# Reshaping a nanobody interface against a mycobacterial antitoxin

The target is an antitoxin Xre/MbcA/ParS-like toxin-binding domain-containing protein from Mycobacteriaceae.

Target sequence: MSTHRVEYLASIFTRAQLARWIGVSPSQTSRWASGVERPGPAAAPALIDLEHVYSRARLVWGEEAARIWLESANAFLGGGRPLDVLLTDGPARVLEALDAEMWGGAA

Starting nanobody sequence: QVQLVESGGGLVQPGGSLRLSCAASRSISSFYITGWYRQAPGKERESVASHSDDGSIYYADSVKGRFTISRDNAKNTVYLQMNSLKPEDTAVYYCTTISSRYGSSSWGQGTQVTVSS

Structure prediction before any mutation:
């Protein structure tokens, strides 16, 4: 878990959104991004999973569109946002949703 | 590239209502995702509402039950109906789209909403 990962994700999703998503304070997210503190065992896996899923999604839509997709409701995920499902269920379901977007109507 | 123009912002008292409009330069009937984001002074931009082409709708918890996203395909316009407005809703509101399943994002210039007594 590196300070680069948190700093990178905060530049995309904002420190405030990451904090709300994980359930911590914005000041704690800032301490992670600056390297004063490392994410704990509850937060670190979620941050790793977010970076992984985002890197896959941005290959499909590019940077801003991938963020919008992660923040928008998705019927494959039962109406949940990929960003939220990622936190509760891990990356596998979200990657399946991404595959469904890419291959759902492919001929 | 899709051009988006927001309108309908203004000054309103707490408890009041506004309807924001987002006029698109192209037909919105096939848009993959349409949405509203907002950015308050000194804060970062956040998602408020979105409508996906699969029929799914998202609202941020802070606006759920008060805001409604909708669209009128005949007018190429996306709307955000904002009821029971609070001072914390004060922000510049931006319309955004992903125009096709693999398309890039487009953003409007924003419209100011100010809620104060």
């Amino acid at each position: 878990m590196s300070t680069h990962r948190v700093e990178y994700l905060a530049s995309i999703f904002t420190r405030a959104q990451l904090a709300r998503w994980i359930g911590v304070s914005p000041s704690q997210t800032s301490r992670w991004a600056s390297g004063v503190e490392r994410p704990g065992p509850a937060a670190a896996p979620a941050l790793i999973d977010l970076e992984h899923v985002y890197s896959r999604a941005r290959l499909v839509w590019g940077e801003e569109a991938a963020r919008i997709w992660l923040e928008s409701a998705n019927a494959f995920l039962g109406g949940g946002r990929p960003l939220d499902v990622l936190l509760t269920d891990g990356p596998a379901r979200v990657l399946e949703a991404l595959d469904a977007e890419m291959w759902g109507g492919a001929a | 590239q899709v051009q988006l123009v927001e309108s309908g912002g203004g000054l309103v008292q707490p408890g009041g209502s506004l309807r924001l409009s987002c006029a698109a330069s192209r037909s919105i009937s096939s848009f993959y995702i349409t949405g509203w984001y907002r950015q308050a002074p000194g804060k970062e931009r956040e998602s408020v509402a979105s409508h996906s082409d699969d029929g799914s709708i998202y609202y941020a918890d802070s606006v759920k039950g008060r805001f409604t996203i909708s669209r009128d395909n005949a007018k190429n316009t996306v709307y955000l109906q904002m009821n029971s407005l609070k001072p914390e809703d004060t922000a510049v509101y931006y319309c955004t789209t992903i125009s096709s399943r693999y398309g890039s994002s487009s953003w409007g210039q924003g419209t100011q909403v100010t809620v104060s007594s």

Residues are numbered sequentially along each chain, without an antibody numbering scheme. The site combines the target's aromatic Trp61 and Trp69, hydrophobic Ile68, acidic Glu64 and Glu101, and a loop running from Ser72 toward Arg81. The nanobody's CDR1 meets the tryptophans, CDR2 faces the loop, and CDR3 lies along target residues 60–68 and reaches Glu101.

All structures and effects here come from computation, and none has been measured. Each variant is compared with the reference, the best design so far, and all substitutions are in the binder.

## 1. Ser56Ala

Ser56Ala leaves predicted affinity essentially unchanged, and the starting design remains the reference. In CDR2, the serine hydrogen-bonds to the backbone of target Ala75. Alanine gives up that bond but packs against target Ala73 and Ala75, which suggests the hydroxyl is dispensable.

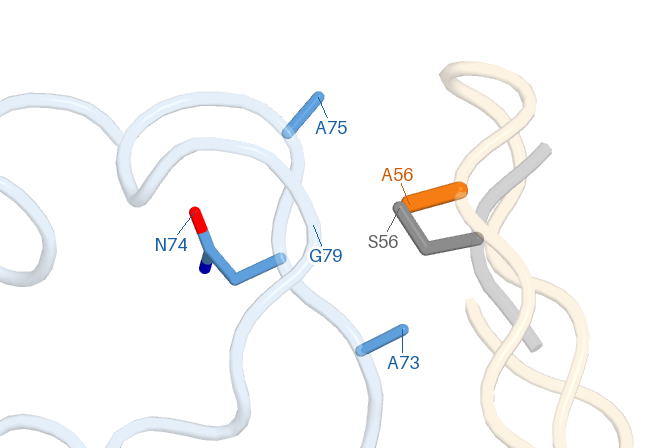
Ser56Ala beside target Ala73, Asn74, Ala75 and Gly79, with the old side chain gray, the new one orange and target residues blue. Throughout, dashed lines are the polar contacts of just the one model drawn; some don't hold up in repeat predictions, and the text doesn't count them.

## 2. Gly103Leu

With Gly103Leu, computed binding goes down. This CDR3 glycine only grazes target Trp61 and Ala65, and the variant has no reliable pose. Leucine may be too bulky here, or may restrict a backbone that needs glycine's freedom.

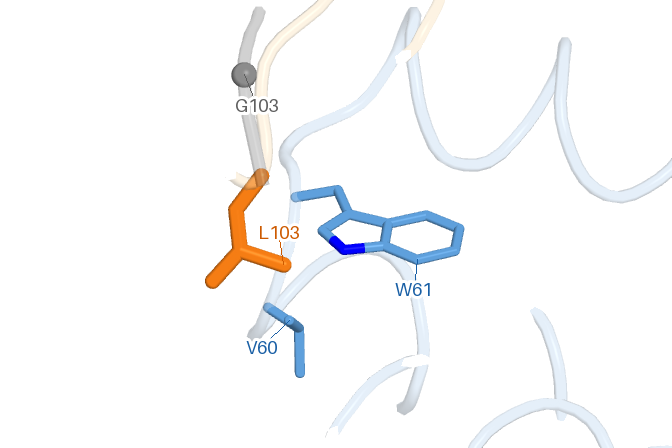
Gly103Leu near target Val60 and Trp61.

## 3. Ser50Gly/Ile98Pro

Predicted binding is weaker for Ser50Gly/Ile98Pro, and its placement on the target is uncertain. Binder Ser50 in CDR2 lightly touches target residues 71–73, while Ile98 in CDR3 packs against target Ala65 and Ile68. Losing the hydroxyl or the branched hydrophobic side chain could each be responsible.

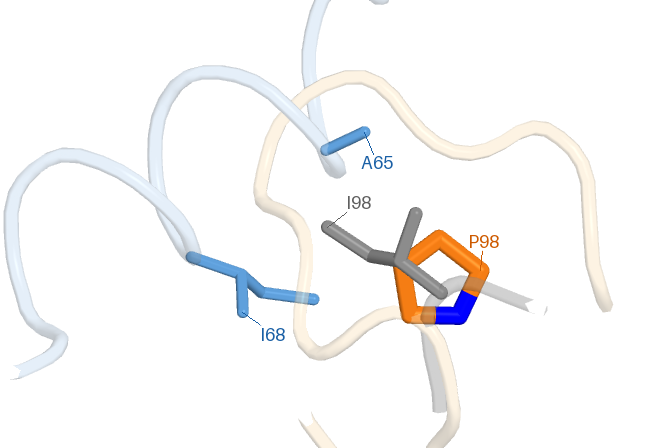
Ile98Pro, laid onto the reference pose, with target Ala65 and Ile68.

## 4. Tyr32Leu

Tyr32Leu sharply decreases predicted affinity. The CDR1 tyrosine packs against target Trp61, Trp69 and Glu101 and hydrogen-bonds to the latter two. No dependable pose emerges with leucine, plausibly because it supplies neither the aromatic face nor the hydroxyl.

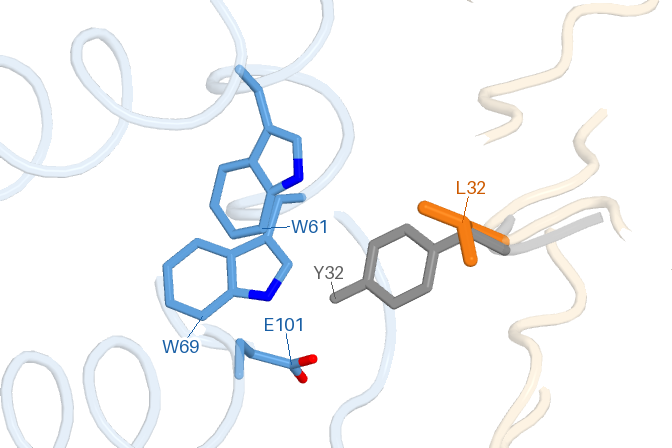
Tyr32Leu, laid onto the reference pose, with target Trp61, Trp69 and Glu101.

## 5. Ser50Ala

Computed binding falls steeply with Ser50Ala, and the complex cannot be modelled with confidence. The serine's faint contact with target Glu71, Ser72 and Ala73 does not explain so large an effect. Since only the hydroxyl is removed, that group may help organize this part of the interface.

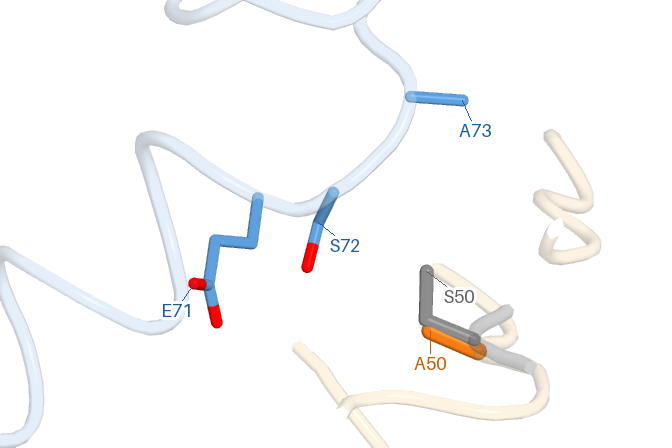
Ser50Ala, laid onto the reference pose, with target Glu71, Ser72 and Ala73.

## 6. Ser105Ala

Ser105Ala increases predicted affinity and becomes the reference. The CDR3 serine hydrogen-bonds to target Glu64 and rests against Ala65, whereas alanine packs against Glu64. A small nonpolar group may fit this helix surface better, since a hydrogen bond does not always repay the cost of shedding water.

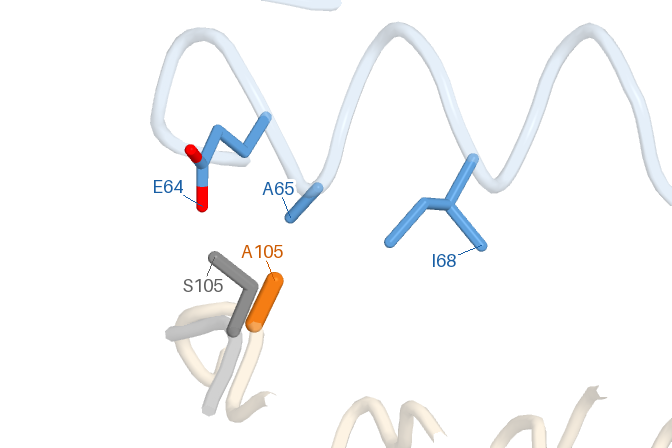
Ser105Ala beside target Glu64, Ala65 and Ile68.

## 7. Ser56Asn

Ser56Asn makes predicted binding weaker. Asparagine packs against target Ala75 and Gly79, giving up serine's contacts with Ala73 and Asn74 and its bond to the Ala75 backbone. Alanine loses that bond without penalty, so a poorly accommodated amide is a likelier explanation.

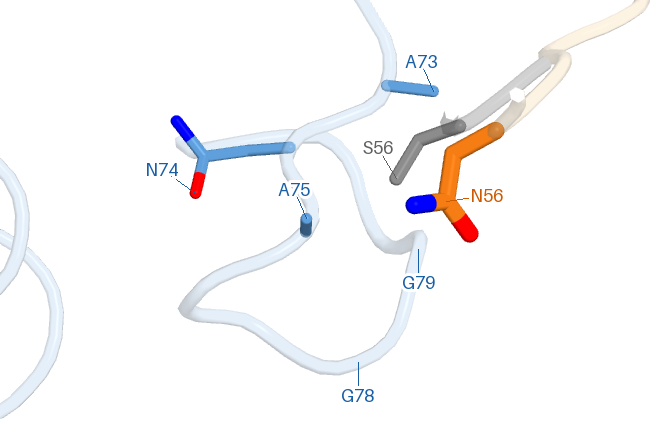
Ser56Asn with target Ala73, Asn74, Ala75, Gly78 and Gly79.

## 8. Asp54Glu/Gly103Ser

For Asp54Glu/Gly103Ser, computed binding goes down. The longer acid in CDR2 still touches target Ala75 but no longer hydrogen-bonds to its backbone, and binder Ser52 and Ser56 also lose their bonds to the loop. Binder Ser103 makes only glancing contact, as glycine does. The loosened CDR2 is a possible cause, though neither substitution is isolated.

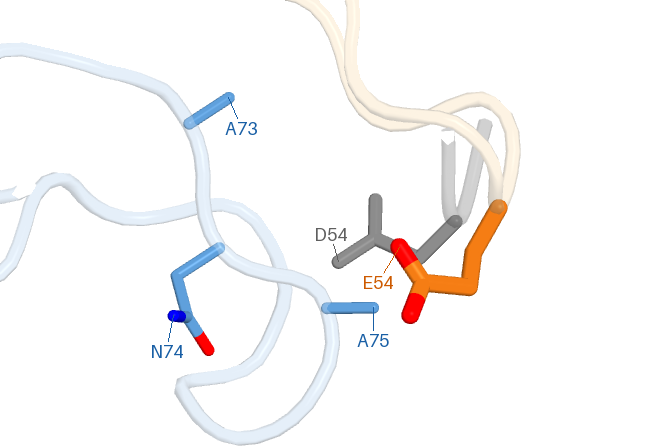
Asp54Glu beside target Ala73, Asn74 and Ala75.

## 9. Ser100Arg/Ser104Glu

Predicted binding is stronger with Ser100Arg/Ser104Glu, which joins Ala105 in the new reference. Both CDR3 serines have little or no target contact. Binder Arg100 now forms a salt bridge with target Glu101, while binder Arg101 loses its own.

Binder Glu104 packs against target Gly62 and Glu64 and hydrogen-bonds to the backbone of Glu63, Glu64 and Ala65. Backbone NH groups at the start of a helix suit a carboxylate, which may outweigh repulsion from target Glu64. The gain cannot be assigned to either substitution alone.

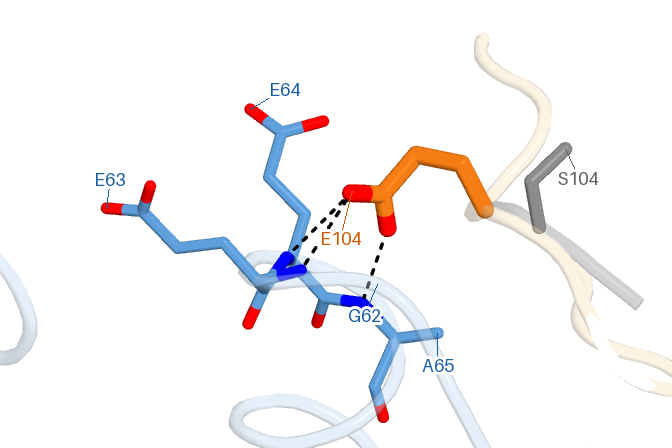
Ser104Glu with target Gly62, Glu63, Glu64 and Ala65.

## 10. Ile33Leu/Gly103Ser

Ile33Leu/Gly103Ser brings a large decrease in predicted affinity, with no trustworthy pose. In the reference, Ile33 of CDR1 packs against target Trp69 and Ser72, and binder Gly103 makes a backbone-to-backbone hydrogen bond with target Gly62. Altered branching at 33 or reduced flexibility at 103 could disturb this fit.

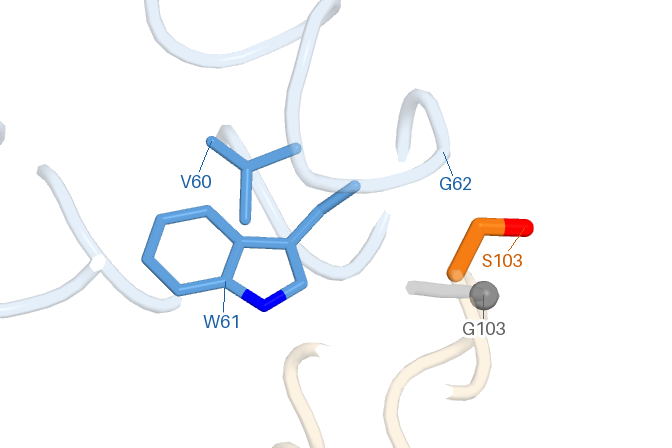
Gly103Ser near target Val60, Trp61 and Gly62.

## 11. Ser50Ile

With Ser50Ile, predicted binding is much weaker and the pose is unresolved. Binder Ser50 hydrogen-bonds to target Ser72 in the current reference, which isoleucine's side chain cannot do. Alanine also fares badly, so the missing hydroxyl probably explains more than bulk alone.

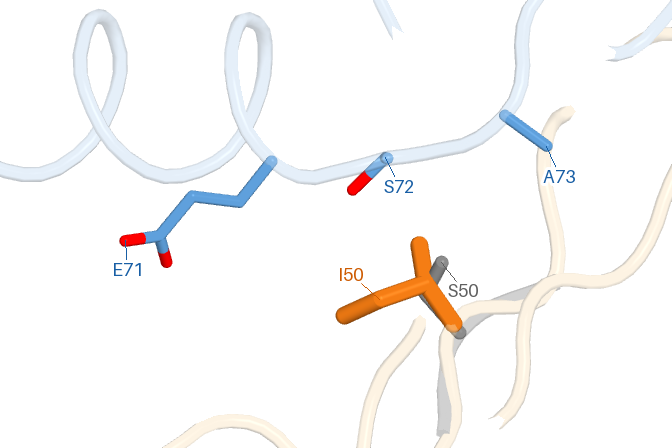
Ser50Ile, laid onto the reference pose, with target Glu71, Ser72 and Ala73.

## 12. Ser56Tyr/Gly103Ser

Computed binding holds about level with Ser56Tyr/Gly103Ser, so the reference stands. Tyrosine trades the bond to target Ala75 for packing against Ala75, Gly78 and Gly79. Binder Ser103 keeps the backbone bond to target Gly62 and touches Trp61, while binder Tyr102 loses contact with target Leu59 and Val60. Gains and losses may cancel, but serine at 103 appears tolerable in this combination.

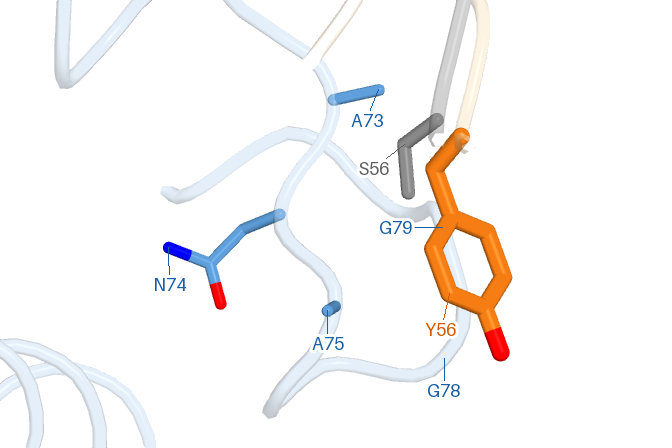
Ser56Tyr with target Ala73, Asn74, Ala75, Gly78 and Gly79.

## 13. Ser52Pro

Ser52Pro sends computed binding far down. Proline packs against target Ala73, which the serine only brushes. Nearby, however, binder Ser50 switches its hydrogen bond from target Ser72 to the Ala73 backbone, and binder Ser56 loses its hold on Asn74 and Ala75. The rigid ring may distort CDR2.

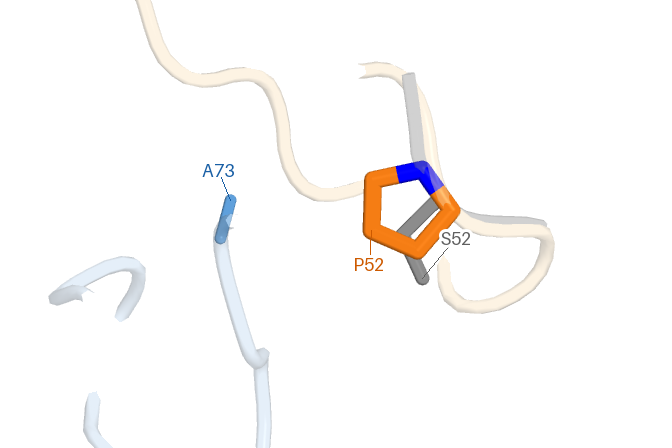
Ser52Pro beside target Ala73.

## 14. Ala105Ile

Predicted affinity decreases greatly with Ala105Ile. Isoleucine keeps alanine's packing against target Glu64 and Ala65 and also reaches Ile68, but binder Tyr37 and Thr96 both lose contact with Ile68. The larger side chain seems to displace its neighbors, suggesting that this position favors a small nonpolar residue.

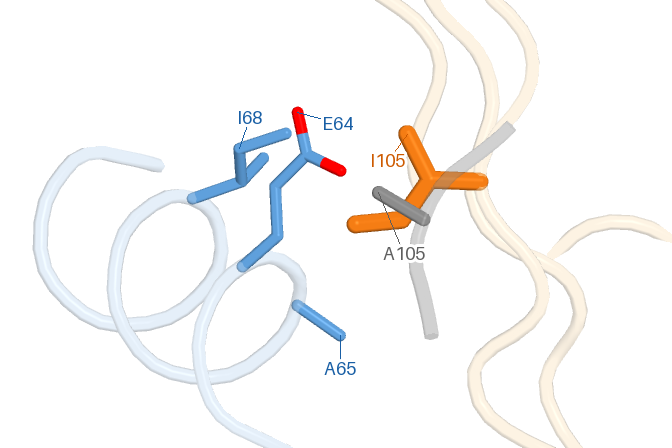
Ala105Ile with target Glu64, Ala65 and Ile68.

## 15. Arg101Val

Arg101Val leaves predicted binding much weaker. This CDR3 arginine only skims target Val60 and Trp61, and valine makes no lasting contact, so direct interactions explain little. Binder Ile98 loses target Trp61 and binder Tyr102 loses target Leu59. Arginine may support the shape of CDR3 or complement the site's negative charge.

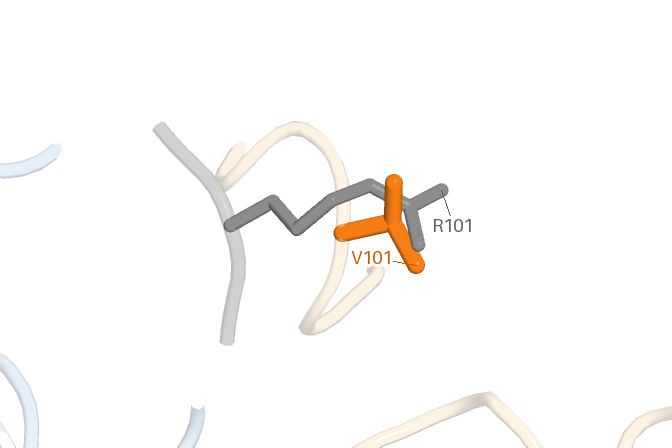
Arg101Val, with the old binder laid onto the new pose and no target residue close enough to draw.

## 16. Ser52Pro/Ser99Asp

Computed binding drops heavily for Ser52Pro/Ser99Asp. Proline again packs against target Ala73 as the surrounding CDR2 bonds rearrange. In CDR3, the backbone of Ser99 hydrogen-bonds to target Trp61, whereas aspartate has no stable contact. Ser52Pro alone causes a large drop, so the aspartate's contribution is unclear.

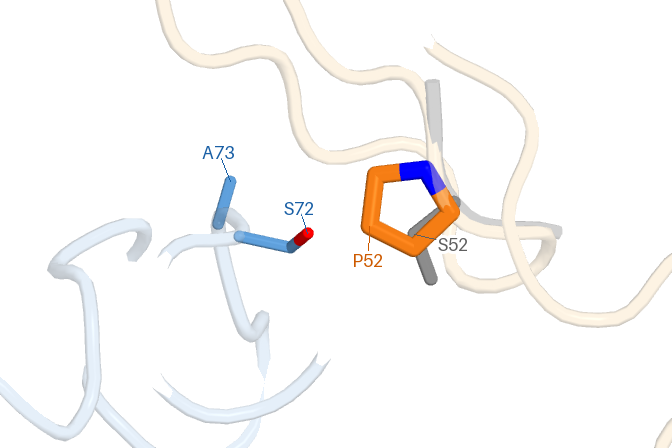
Ser52Pro beside target Ser72 and Ala73.

## What this target favors

The best design is variant 9, carrying Ser100Arg/Ser104Glu/Ser105Ala. Its predicted binding is much stronger than that of the starting nanobody, and its interface is modelled with moderate confidence.

Final sequence: QVQLVESGGGLVQPGGSLRLSCAASRSISSFYITGWYRQAPGKERESVASHSDDGSIYYADSVKGRFTISRDNAKNTVYLQMNSLKPEDTAVYYCTTISRRYGEASWGQGTQVTVSS

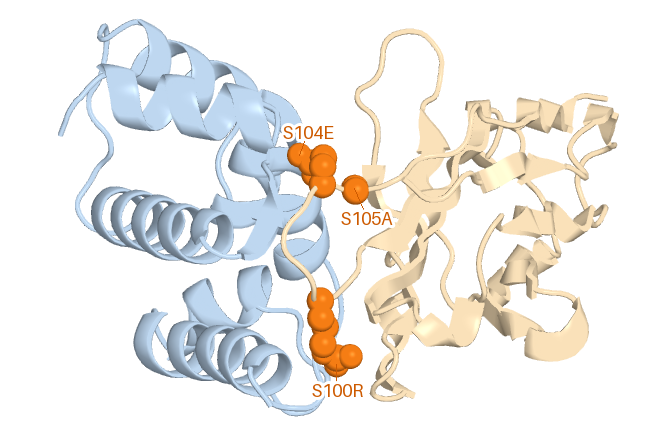
The final complex, with the target pale blue, the binder pale orange and side chains that differ from the start as orange spheres.

The predictions favor an aromatic, hydrogen-bonding tyrosine at binder position 32, against target Trp61, Trp69 and Glu101. Binder Ile33 and Ile98 add hydrophobic packing, while Tyr37, Thr96 and Trp107 surround target Ile68, though none of these is tested alone.

In CDR3, they favor Arg100 facing target Glu101 together with Glu104 on the backbone of target residues 63–65. Position 101 does better with arginine than valine, 103 suits glycine or possibly serine, and 105 prefers alanine. In CDR2, they favor a small hydroxyl-bearing side chain at 50 and serine at 52, while 56 is more permissive.

They argue against leucine at 32 or 103, nonpolar residues at 50, proline at 52, asparagine at 56 and bulk at 105. An added contact appears to help only when the neighboring ones are largely preserved.